Designing an antibody Fv against the molybdopterin synthase sulfur carrier subunit

The target is the molybdopterin synthase sulfur carrier subunit from an FCB group bacterium: MTVSVKLFATLRKYLPDDAINKTASIILDDPATTDDIVESMGIPDGHVHLILINGKHAESGSKIHDGEVISIFPPVAGGRN

The starting antibody Fv is: VH: QVQLQESGPGLVKPSETLSLTCTVSGFSVTSNDFHWVRQAPGKGLEWLGVIENGINPIYNTPFTSRLTISVDTSKNQFSLKLSSVTAADTAVYYCARDWDLYFDHWGQGTLVTVSS VL: EIVLTQSPDFQSVTPKEKVTITCRASQSVGTKLHWYQQKPDQSPKLLIKHASTLHSGIPSRFSGSGSGTDFTLTINSLEAEDAATYYCQQSDSTLYTFGQGTKLEIK

Co-folded model of the target and the binder:
């Protein structure tokens, strides 16, 4: 499957070099979850606060499907990370 | 095809709120990041902030207490509010589209003067 | 904050000369450095994106080079219409910044 993943704010440092508009196309084996995206992109667990699937809130480990748009947000910055 | 147009009052009194709107045509305001940039007369460009994908605002450090950037998806517009203005806020205000970490389209700019 | 310092602040140049403008970043920005041209009473216009990629419709006499902290905009054979102010801009930080600008005038 292929999904579009946009990384917000400071998370964009985990985007591959070929990302456009802070968005990457991520190829995953079926079945896949939001955790597979986070692992595939090398995002530390403590750097994820909110995930949207097609604009709607998703819990960690939510199932994803081909062609979906995933948005990932960091925690509110509390310091020097 | 993509066009941005700033609109709003050209004159604002000190201590009041500067309010501007950018109307986006030919492209969805929620599909990319959209920014505000200003330029004081005879000075350089100053980045104010962005709204990412119509959802997530980020403000330049000096403006975090006074600046609000918001979107109206039904009108395909995004807006700037800058509170407690002084003469130092007199500038030409530009809206701009961020395509891939650079500004590929700019509005024509609107001058806002802060004066009694 | 990533500070971009351009050099020179001002340059008076003769048509057909090669012009070089530099931009130095206070920390590495990789290749996330872009160049704009602004003529009086006009909006900025994108010239070079991602350090060295010429934007569509921009004349080939313009070129960009560099990575990390040191960047160069080159105008290979200056034309009268190139009299303008030039700005570099970085997007490596979530807080974008511009250089102070370089004004080119024609002798």
């Amino acid at each position: 499957m292929t999904v579009s993943v946009k990384l917000f704010a400071t998370l964009r440092k985990y985007l591959p070099d070929d990302a456009i508009n802070k968005t990457a196309s991520i190829i995953l084996d079926d079945p896949a979850t939001t955790d597979d995206i986070v692992e595939s992109m090398g995002i530390p667990d403590g750097h994820v606060h909110l995930i949207l699937i097609n604009g709607k809130h998703a819990e960690s480990g939510s199932k994803i499907h081909d062609g979906e748009v995933i948005s990932i947000f960091p925690p509110v910055a509390g310091g020097r990370n | 095809q993509v066009q941005l147009q700033e609109s709003g009052p050209g004159l604002v009194k000190p201590s009041e709120t500067l309010s501007l709107t950018c109307t986006v045509s030919g492209f969805s305001v929620t599909s990319n990041d959209f920014h505000w940039v200003r330029q004081a007369p005879g000075k350089g460009l100053e980045w104010l902030g962005v709204i990412e994908n119509g959802i997530n605002p980020i403000y330049n450090t000096p403006f975090t207490s006074r600046l609000t950037i918001s979107v109206d998806t039904s009108k395909n517009q995004f807006s700037l509010k800058l509170s407690s203005v002084t003469a130092a806020d007199t500038a030409v205000y530009y809206c701009a589209r961020d395509w891939d970490l650079y500004f590929d389209h700019w509005g024509q700019g609107t001058l806002v003067t802060v004066s009694s | 904050e990533i500070v971009l310092t351009q050099s020179p602040d001002f340059q008076s140049v003769t048509p057909k000369e090669k012009v070089t403008i530099t931009c130095r970043a206070s920390q590495s920005v990789g290749t996330k450095l872009h160049w704009y041209q602004q003529k009086p009473d006009q909006s900025p216009k994108l010239l070079i994106k991602h350090a060295s990629t010429l934007h569509s419709g921009i004349p080939s006499r313009f070129s960009g080079s560099g990575s990390g902290t040191d960047f160069t905009l080159t105008i290979n054979s200056l034309e009268a219409e190139d009299a303008a102010t030039y700005y570099c801009q970085q997007s490596d930080s979530t807080l974008y910044t511009f250089g102070q600008g370089t004004k080119l005038e024609i002798k």

The site includes the target's strand residues Lys6, Phe8, Leu50 and Phe73, the stretch from Ala9 to Arg12, a loop spanning Ala19 to Lys22, and the tail from Pro74 onward. Below, binder residues are marked VH or VL, and unmarked residues belong to the target. Numbering is sequential along each chain. All structures and binding outcomes here are computed, not measured.

Each trial is compared with the reference, the best design so far, which begins as the starting Fv.

What happens on swapping VH asparagine 53 to aspartate, VH asparagine 56 to glutamine and VL threonine 94 to lysine? Predicted binding is sharply reduced. In the reference, VH Asn53 hydrogen-bonds to Lys6, VH Asn56 rests on Phe8 and Phe73, and VL Thr94 lies against Ala9 and Thr10. The variant cannot be placed reliably, so no single swap can be blamed.

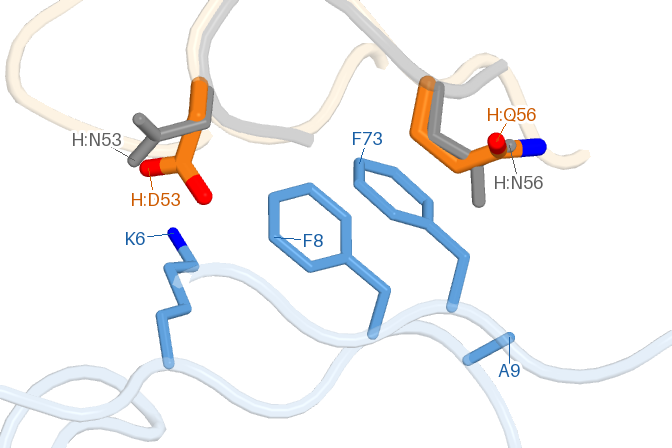
VH asparagine 53 to aspartate and VH asparagine 56 to glutamine, overlaid on the reference pose near Lys6, Phe8 and Phe73, with old side chains gray, new ones orange and target residues blue. In every panel, a dashed line is a polar contact in that particular model; the discussion ignores those that don't recur across predictions.

How about VH asparagine 32 to aspartate with VL threonine 94 to valine? The pair is predicted to be roughly neutral, and the reference stays. VH Asp32 keeps the hydrogen bond to Asn21, while VL Val94 covers Ala9 and Thr10 as the similarly shaped threonine does. This suggests the threonine hydroxyl is dispensable.

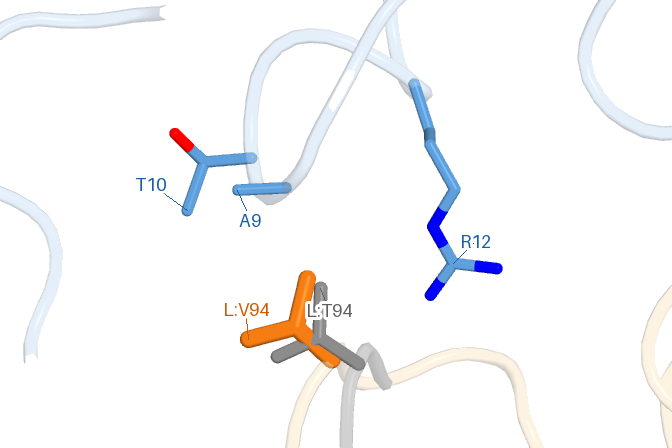
VL threonine 94 to valine, beside Ala9, Thr10 and Arg12.

What does VL serine 91 to aspartate do? Predicted affinity is lower. A backbone hydrogen bond to Arg12 becomes a salt bridge, and some new contacts appear elsewhere. However, VH Ser31 and VH Asn32 lose their hydrogen bonds to Asn21, and VH Glu52 loses its salt bridge to Lys22. The new charge pair may not repay that rearrangement.

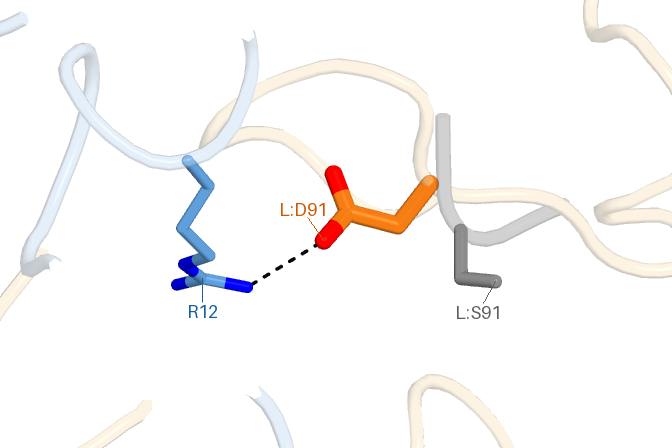
VL serine 91 to aspartate, next to Arg12.

What comes of VH aspartate 100 to tyrosine plus VL serine 93 to tyrosine? The swaps are predicted to weaken binding greatly, and no dependable pose emerges. In the reference, VH Asp100 touches Ile20 and hydrogen-bonds to the Asn21 backbone, while the VL Ser93 backbone bonds to Arg12. Either spot may lack room for a ring.

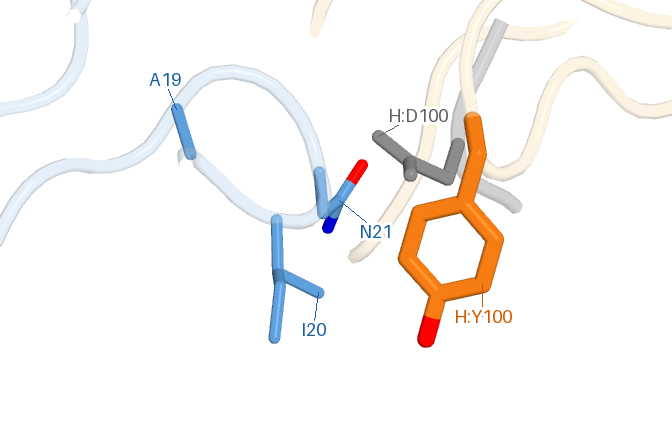
VH aspartate 100 to tyrosine, by Ala19, Ile20 and Asn21.

And VH aspartate 33 to glutamate with VH asparagine 53 to glycine? Predicted binding is improved, and both swaps enter the reference. VH Glu33 retains the salt bridges to Lys6 and Lys22. VH Gly53 gives up the hydrogen bond to Lys6 and only grazes Phe8, while VH Asn32 now bonds to Lys6 and CDR-H3 gains contact with Asn21. A longer acid and a more flexible loop may ease the fit, though their effects cannot be separated.

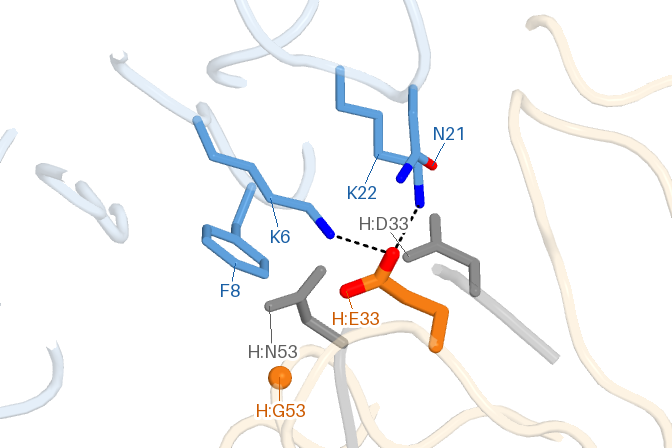
VH aspartate 33 to glutamate and VH asparagine 53 to glycine, with Lys6, Phe8, Asn21 and Lys22.

How does VH isoleucine 55 to phenylalanine fare? It is predicted to be strongly deleterious. VH Ile55 sits against Phe73, whereas the variant has no trustworthy pose. Both side chains are hydrophobic, so the ring's size or shape is the likely problem.

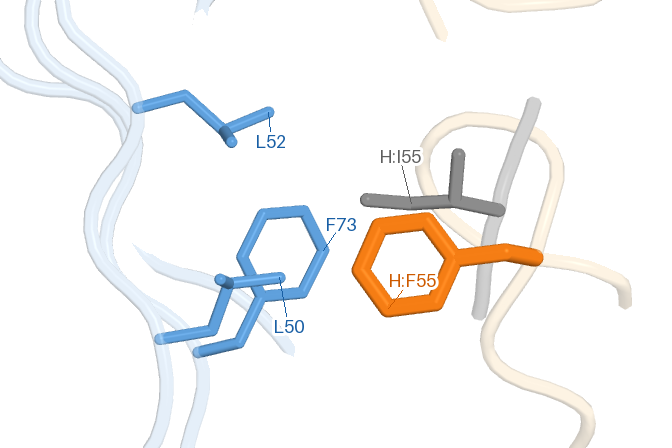
VH isoleucine 55 to phenylalanine, near Leu50, Leu52 and Phe73.

What follows from VH serine 31 to glycine, VH asparagine 56 to tyrosine and VL threonine 94 to valine? Predicted affinity is higher, and all three carry forward. Where VH Asn56 meets only Phe73, VH Tyr56 spreads across Ala9 and Phe73 through Val76, and hydrogen-bonds to the Pro75 backbone. Tyrosine suits such a patch, offering a broad nonpolar face and a polar tip. Contacts at the other two positions are unchanged, so the tyrosine plausibly offsets polar contacts lost in CDR-H1, but this trial does not isolate it.

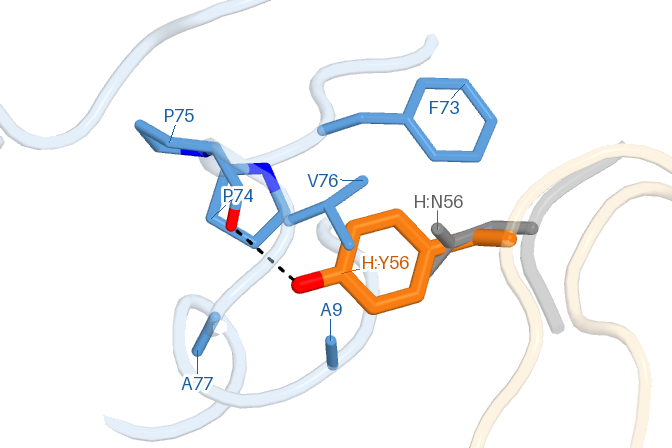
VH asparagine 56 to tyrosine, with Ala9 and Phe73 through Ala77.

What about VH tyrosine 56 to lysine, VH aspartate 98 to glutamate and VH aspartate 100 to threonine? Together they are predicted to diminish binding severely. VH Lys56 keeps only Phe73 and Val76, and VH Thr100 loses Ile20 and the hydrogen bond to the Asn21 backbone. New salt bridges to Lys22, from VH Glu98 and VH Glu33, apparently cannot compensate.

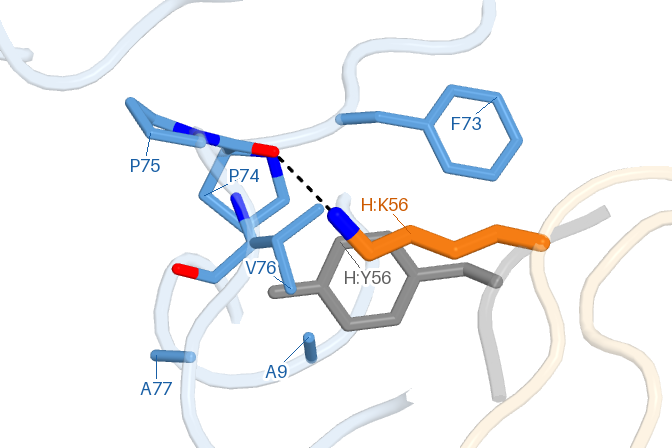
VH tyrosine 56 to lysine, with Ala9 and Phe73 through Ala77.

Where do VH glycine 53 to asparagine and VH tyrosine 56 to threonine lead? Predicted affinity is much lower. VH Asn53 settles against Phe8 and Phe73, but VH Thr56 hardly reaches Ala9 or Phe73 and has no bond to Pro75. Losing the ring's coverage probably outweighs the added contact.

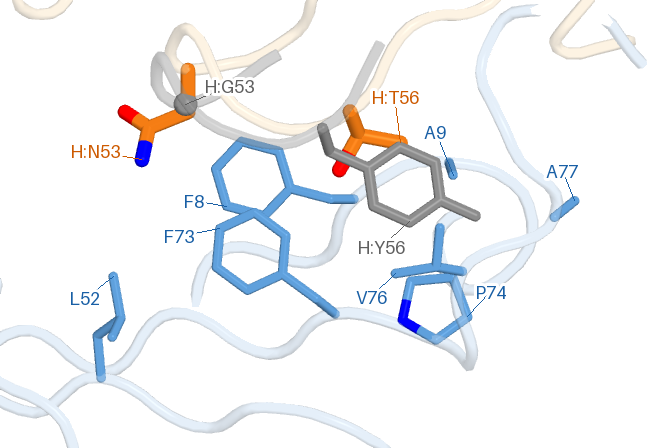
VH tyrosine 56 to threonine and VH glycine 53 to asparagine, near Phe8, Ala9 and Phe73.

What is the effect of VH proline 57 to valine? This swap is predicted to strengthen binding, and it joins the reference. The proline makes no lasting target contact, while the VH Val57 backbone hydrogen-bonds to Asn81. Replacing proline frees an amide hydrogen and relaxes the backbone, which may help CDR-H2 settle. VH Ile55 also reaches Leu50, and VH Glu33 regains its salt bridge to Lys22.

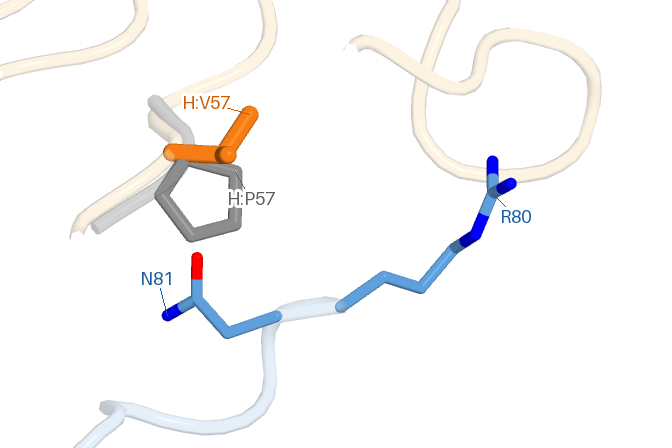
VH proline 57 to valine, beside Arg80 and Asn81.

What if VH valine 57 to proline is paired with VL valine 94 to phenylalanine? Predicted binding is greatly reduced. The Asn81 bond disappears, as does the bridge between VH Glu33 and Lys22, and VL Phe94 trades Thr10 for Arg12. Restoring proline likely explains some of the drop, and the bulky ring may add to it.

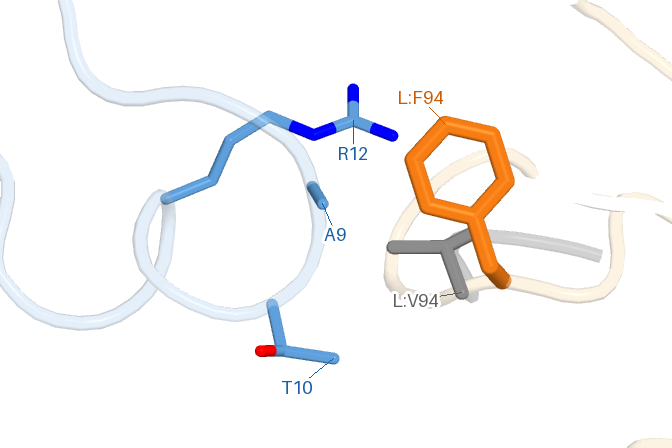
VL valine 94 to phenylalanine, by Ala9, Thr10 and Arg12.

How do VH isoleucine 55 to threonine, VH tyrosine 59 to phenylalanine and VL tyrosine 96 to aspartate work together? They are predicted to be deleterious. VH Thr55 keeps Phe73 but loses Leu50, and VL Asp96 lacks the tyrosine's faint contact with Arg12. VH Phe59 still lies against Arg80, although the VH Thr64 and VH Leu67 backbones stop bonding to that arginine. Any of these losses could contribute.

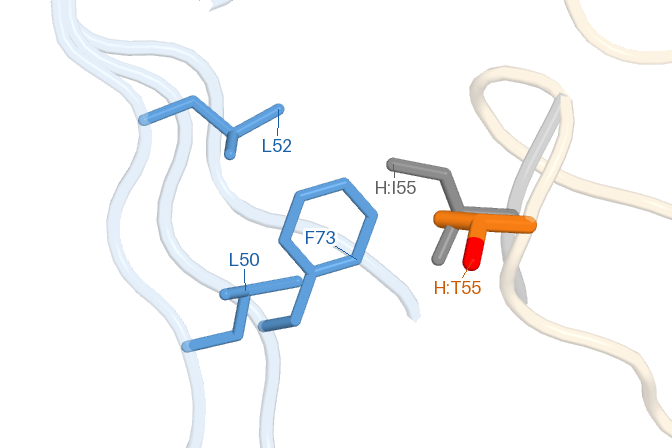
VH isoleucine 55 to threonine, near Leu50, Leu52 and Phe73.

What does VH tyrosine 59 to glycine do alone? It is predicted to weaken binding. The ring's contact with Arg80 vanishes, along with the VH Leu67 bond to Arg80 and the VH Ile55 contact with Leu50. An aromatic face pairs well with arginine's flat charged group, and may hold the tail in place here.

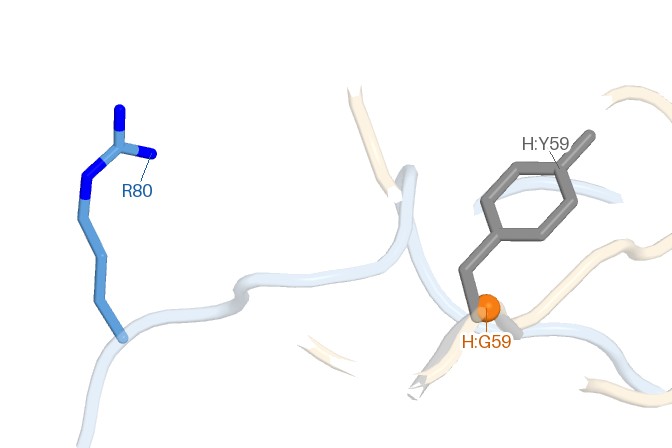
VH tyrosine 59 to glycine, next to Arg80.

And VH glutamate 33 to aspartate with VH tyrosine 56 to asparagine? Predicted affinity is far lower. VH Asp33 still bridges Lys6 and Lys22, though it no longer nestles against the latter. VH Asn56 retains only Phe73. The result again fits a need for broad coverage at VH position 56, with the shorter acid possibly contributing.

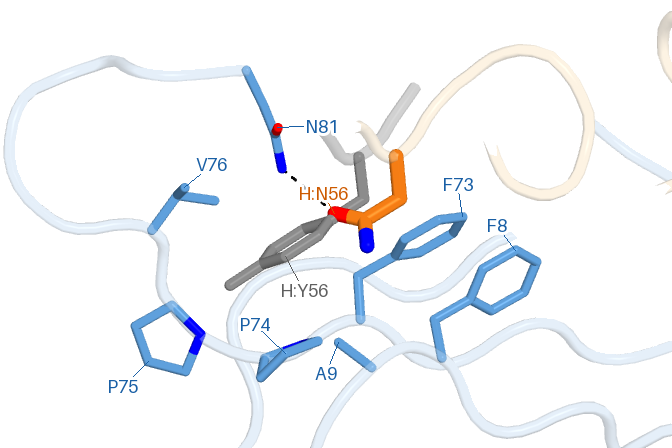
VH tyrosine 56 to asparagine, with Ala9 and Phe73 through Val76.

What results from VH glutamate 33 to tryptophan and VH isoleucine 55 to leucine? Predicted binding is steeply reduced, with no reliable pose to inspect. Tryptophan cannot replace the salt bridges to Lys6 and Lys22, and leucine's different branching may fit Leu50 and Phe73 less well.

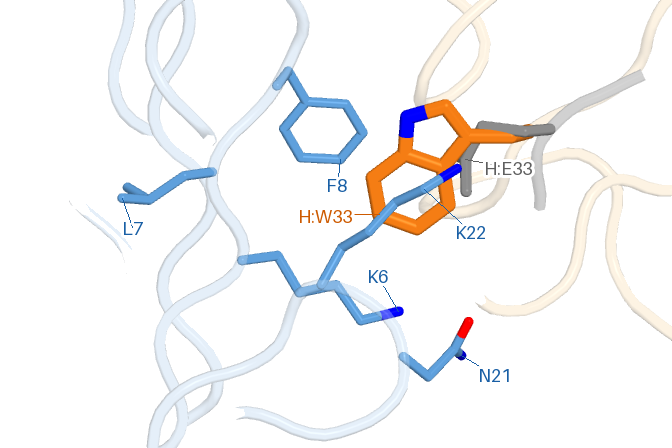
VH glutamate 33 to tryptophan, near Lys6, Phe8, Asn21 and Lys22.

How about VH glycine 53 to threonine with VH isoleucine 58 to leucine? The pair is predicted to diminish binding drastically. In the reference, VH Gly53 just brushes Phe8 and VH Ile58 leans on Ala9. Threonine could strain the loop, or leucine could spoil the fit, but the variant's placement is too uncertain to tell.

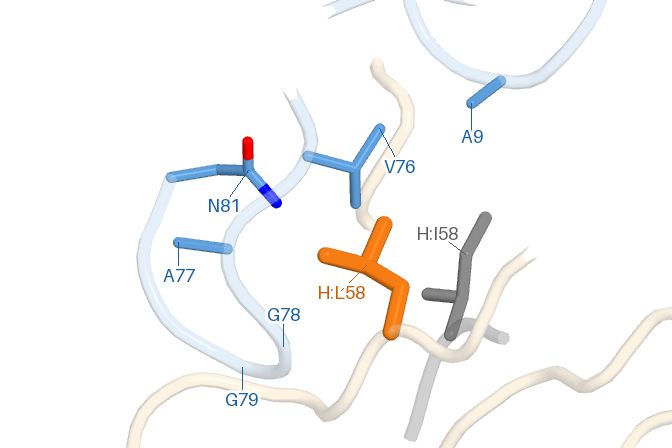
VH isoleucine 58 to leucine, near Ala9, Val76 and Asn81.

The best design overall is the reference established by VH proline 57 to valine, with far higher predicted affinity than the start. It carries VH Gly31, VH Glu33, VH Gly53, VH Tyr56, VH Val57 and VL Val94.

Its sequence is: VH: QVQLQESGPGLVKPSETLSLTCTVSGFSVTGNEFHWVRQAPGKGLEWLGVIEGGIYVIYNTPFTSRLTISVDTSKNQFSLKLSSVTAADTAVYYCARDWDLYFDHWGQGTLVTVSS VL: EIVLTQSPDFQSVTPKEKVTITCRASQSVGTKLHWYQQKPDQSPKLLIKHASTLHSGIPSRFSGSGSGTDFTLTINSLEAEDAATYYCQQSDSVLYTFGQGTKLEIK

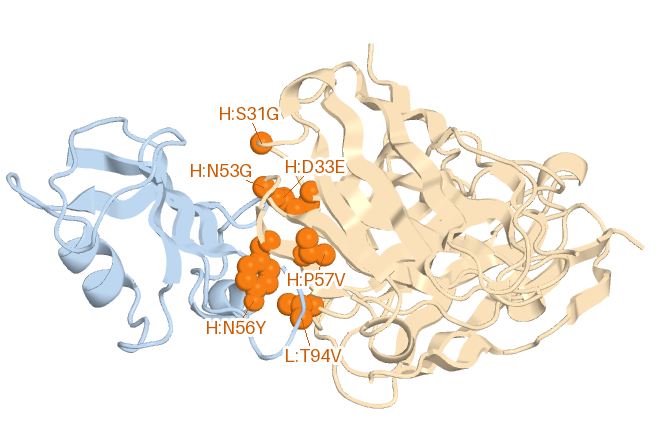
The final complex, with the target pale blue, the binder pale orange and side chains that differ from the start as orange spheres.

For this target, the predictions favor an interface centered on CDR-H2. That means isoleucine at VH 55 against Leu50 and Phe73, tyrosine at VH 56 across Ala9 and Phe73 through Val76, valine rather than proline at VH 57 beside Asn81, and an aromatic ring at VH 59 against Arg80. Around this core, the best model places acids at VH 33 and VH 52 toward the target's lysines, glycine at VH 53, aspartate at VH 100 by Ile20 and Asn21, and branched side chains at VH 58 and VL 94 on Ala9. The backbone of VL 91 to 93 holds Arg12.

Single swaps argue against phenylalanine at VH 55, glycine at VH 59 and aspartate at VL 91. Large rings at VH 33, VH 100, VL 93 and VL 94 also look risky, though they appear only in combinations. Overall, the predictions favor a close fit and backbone hydrogen bonds over simply adding charge pairs.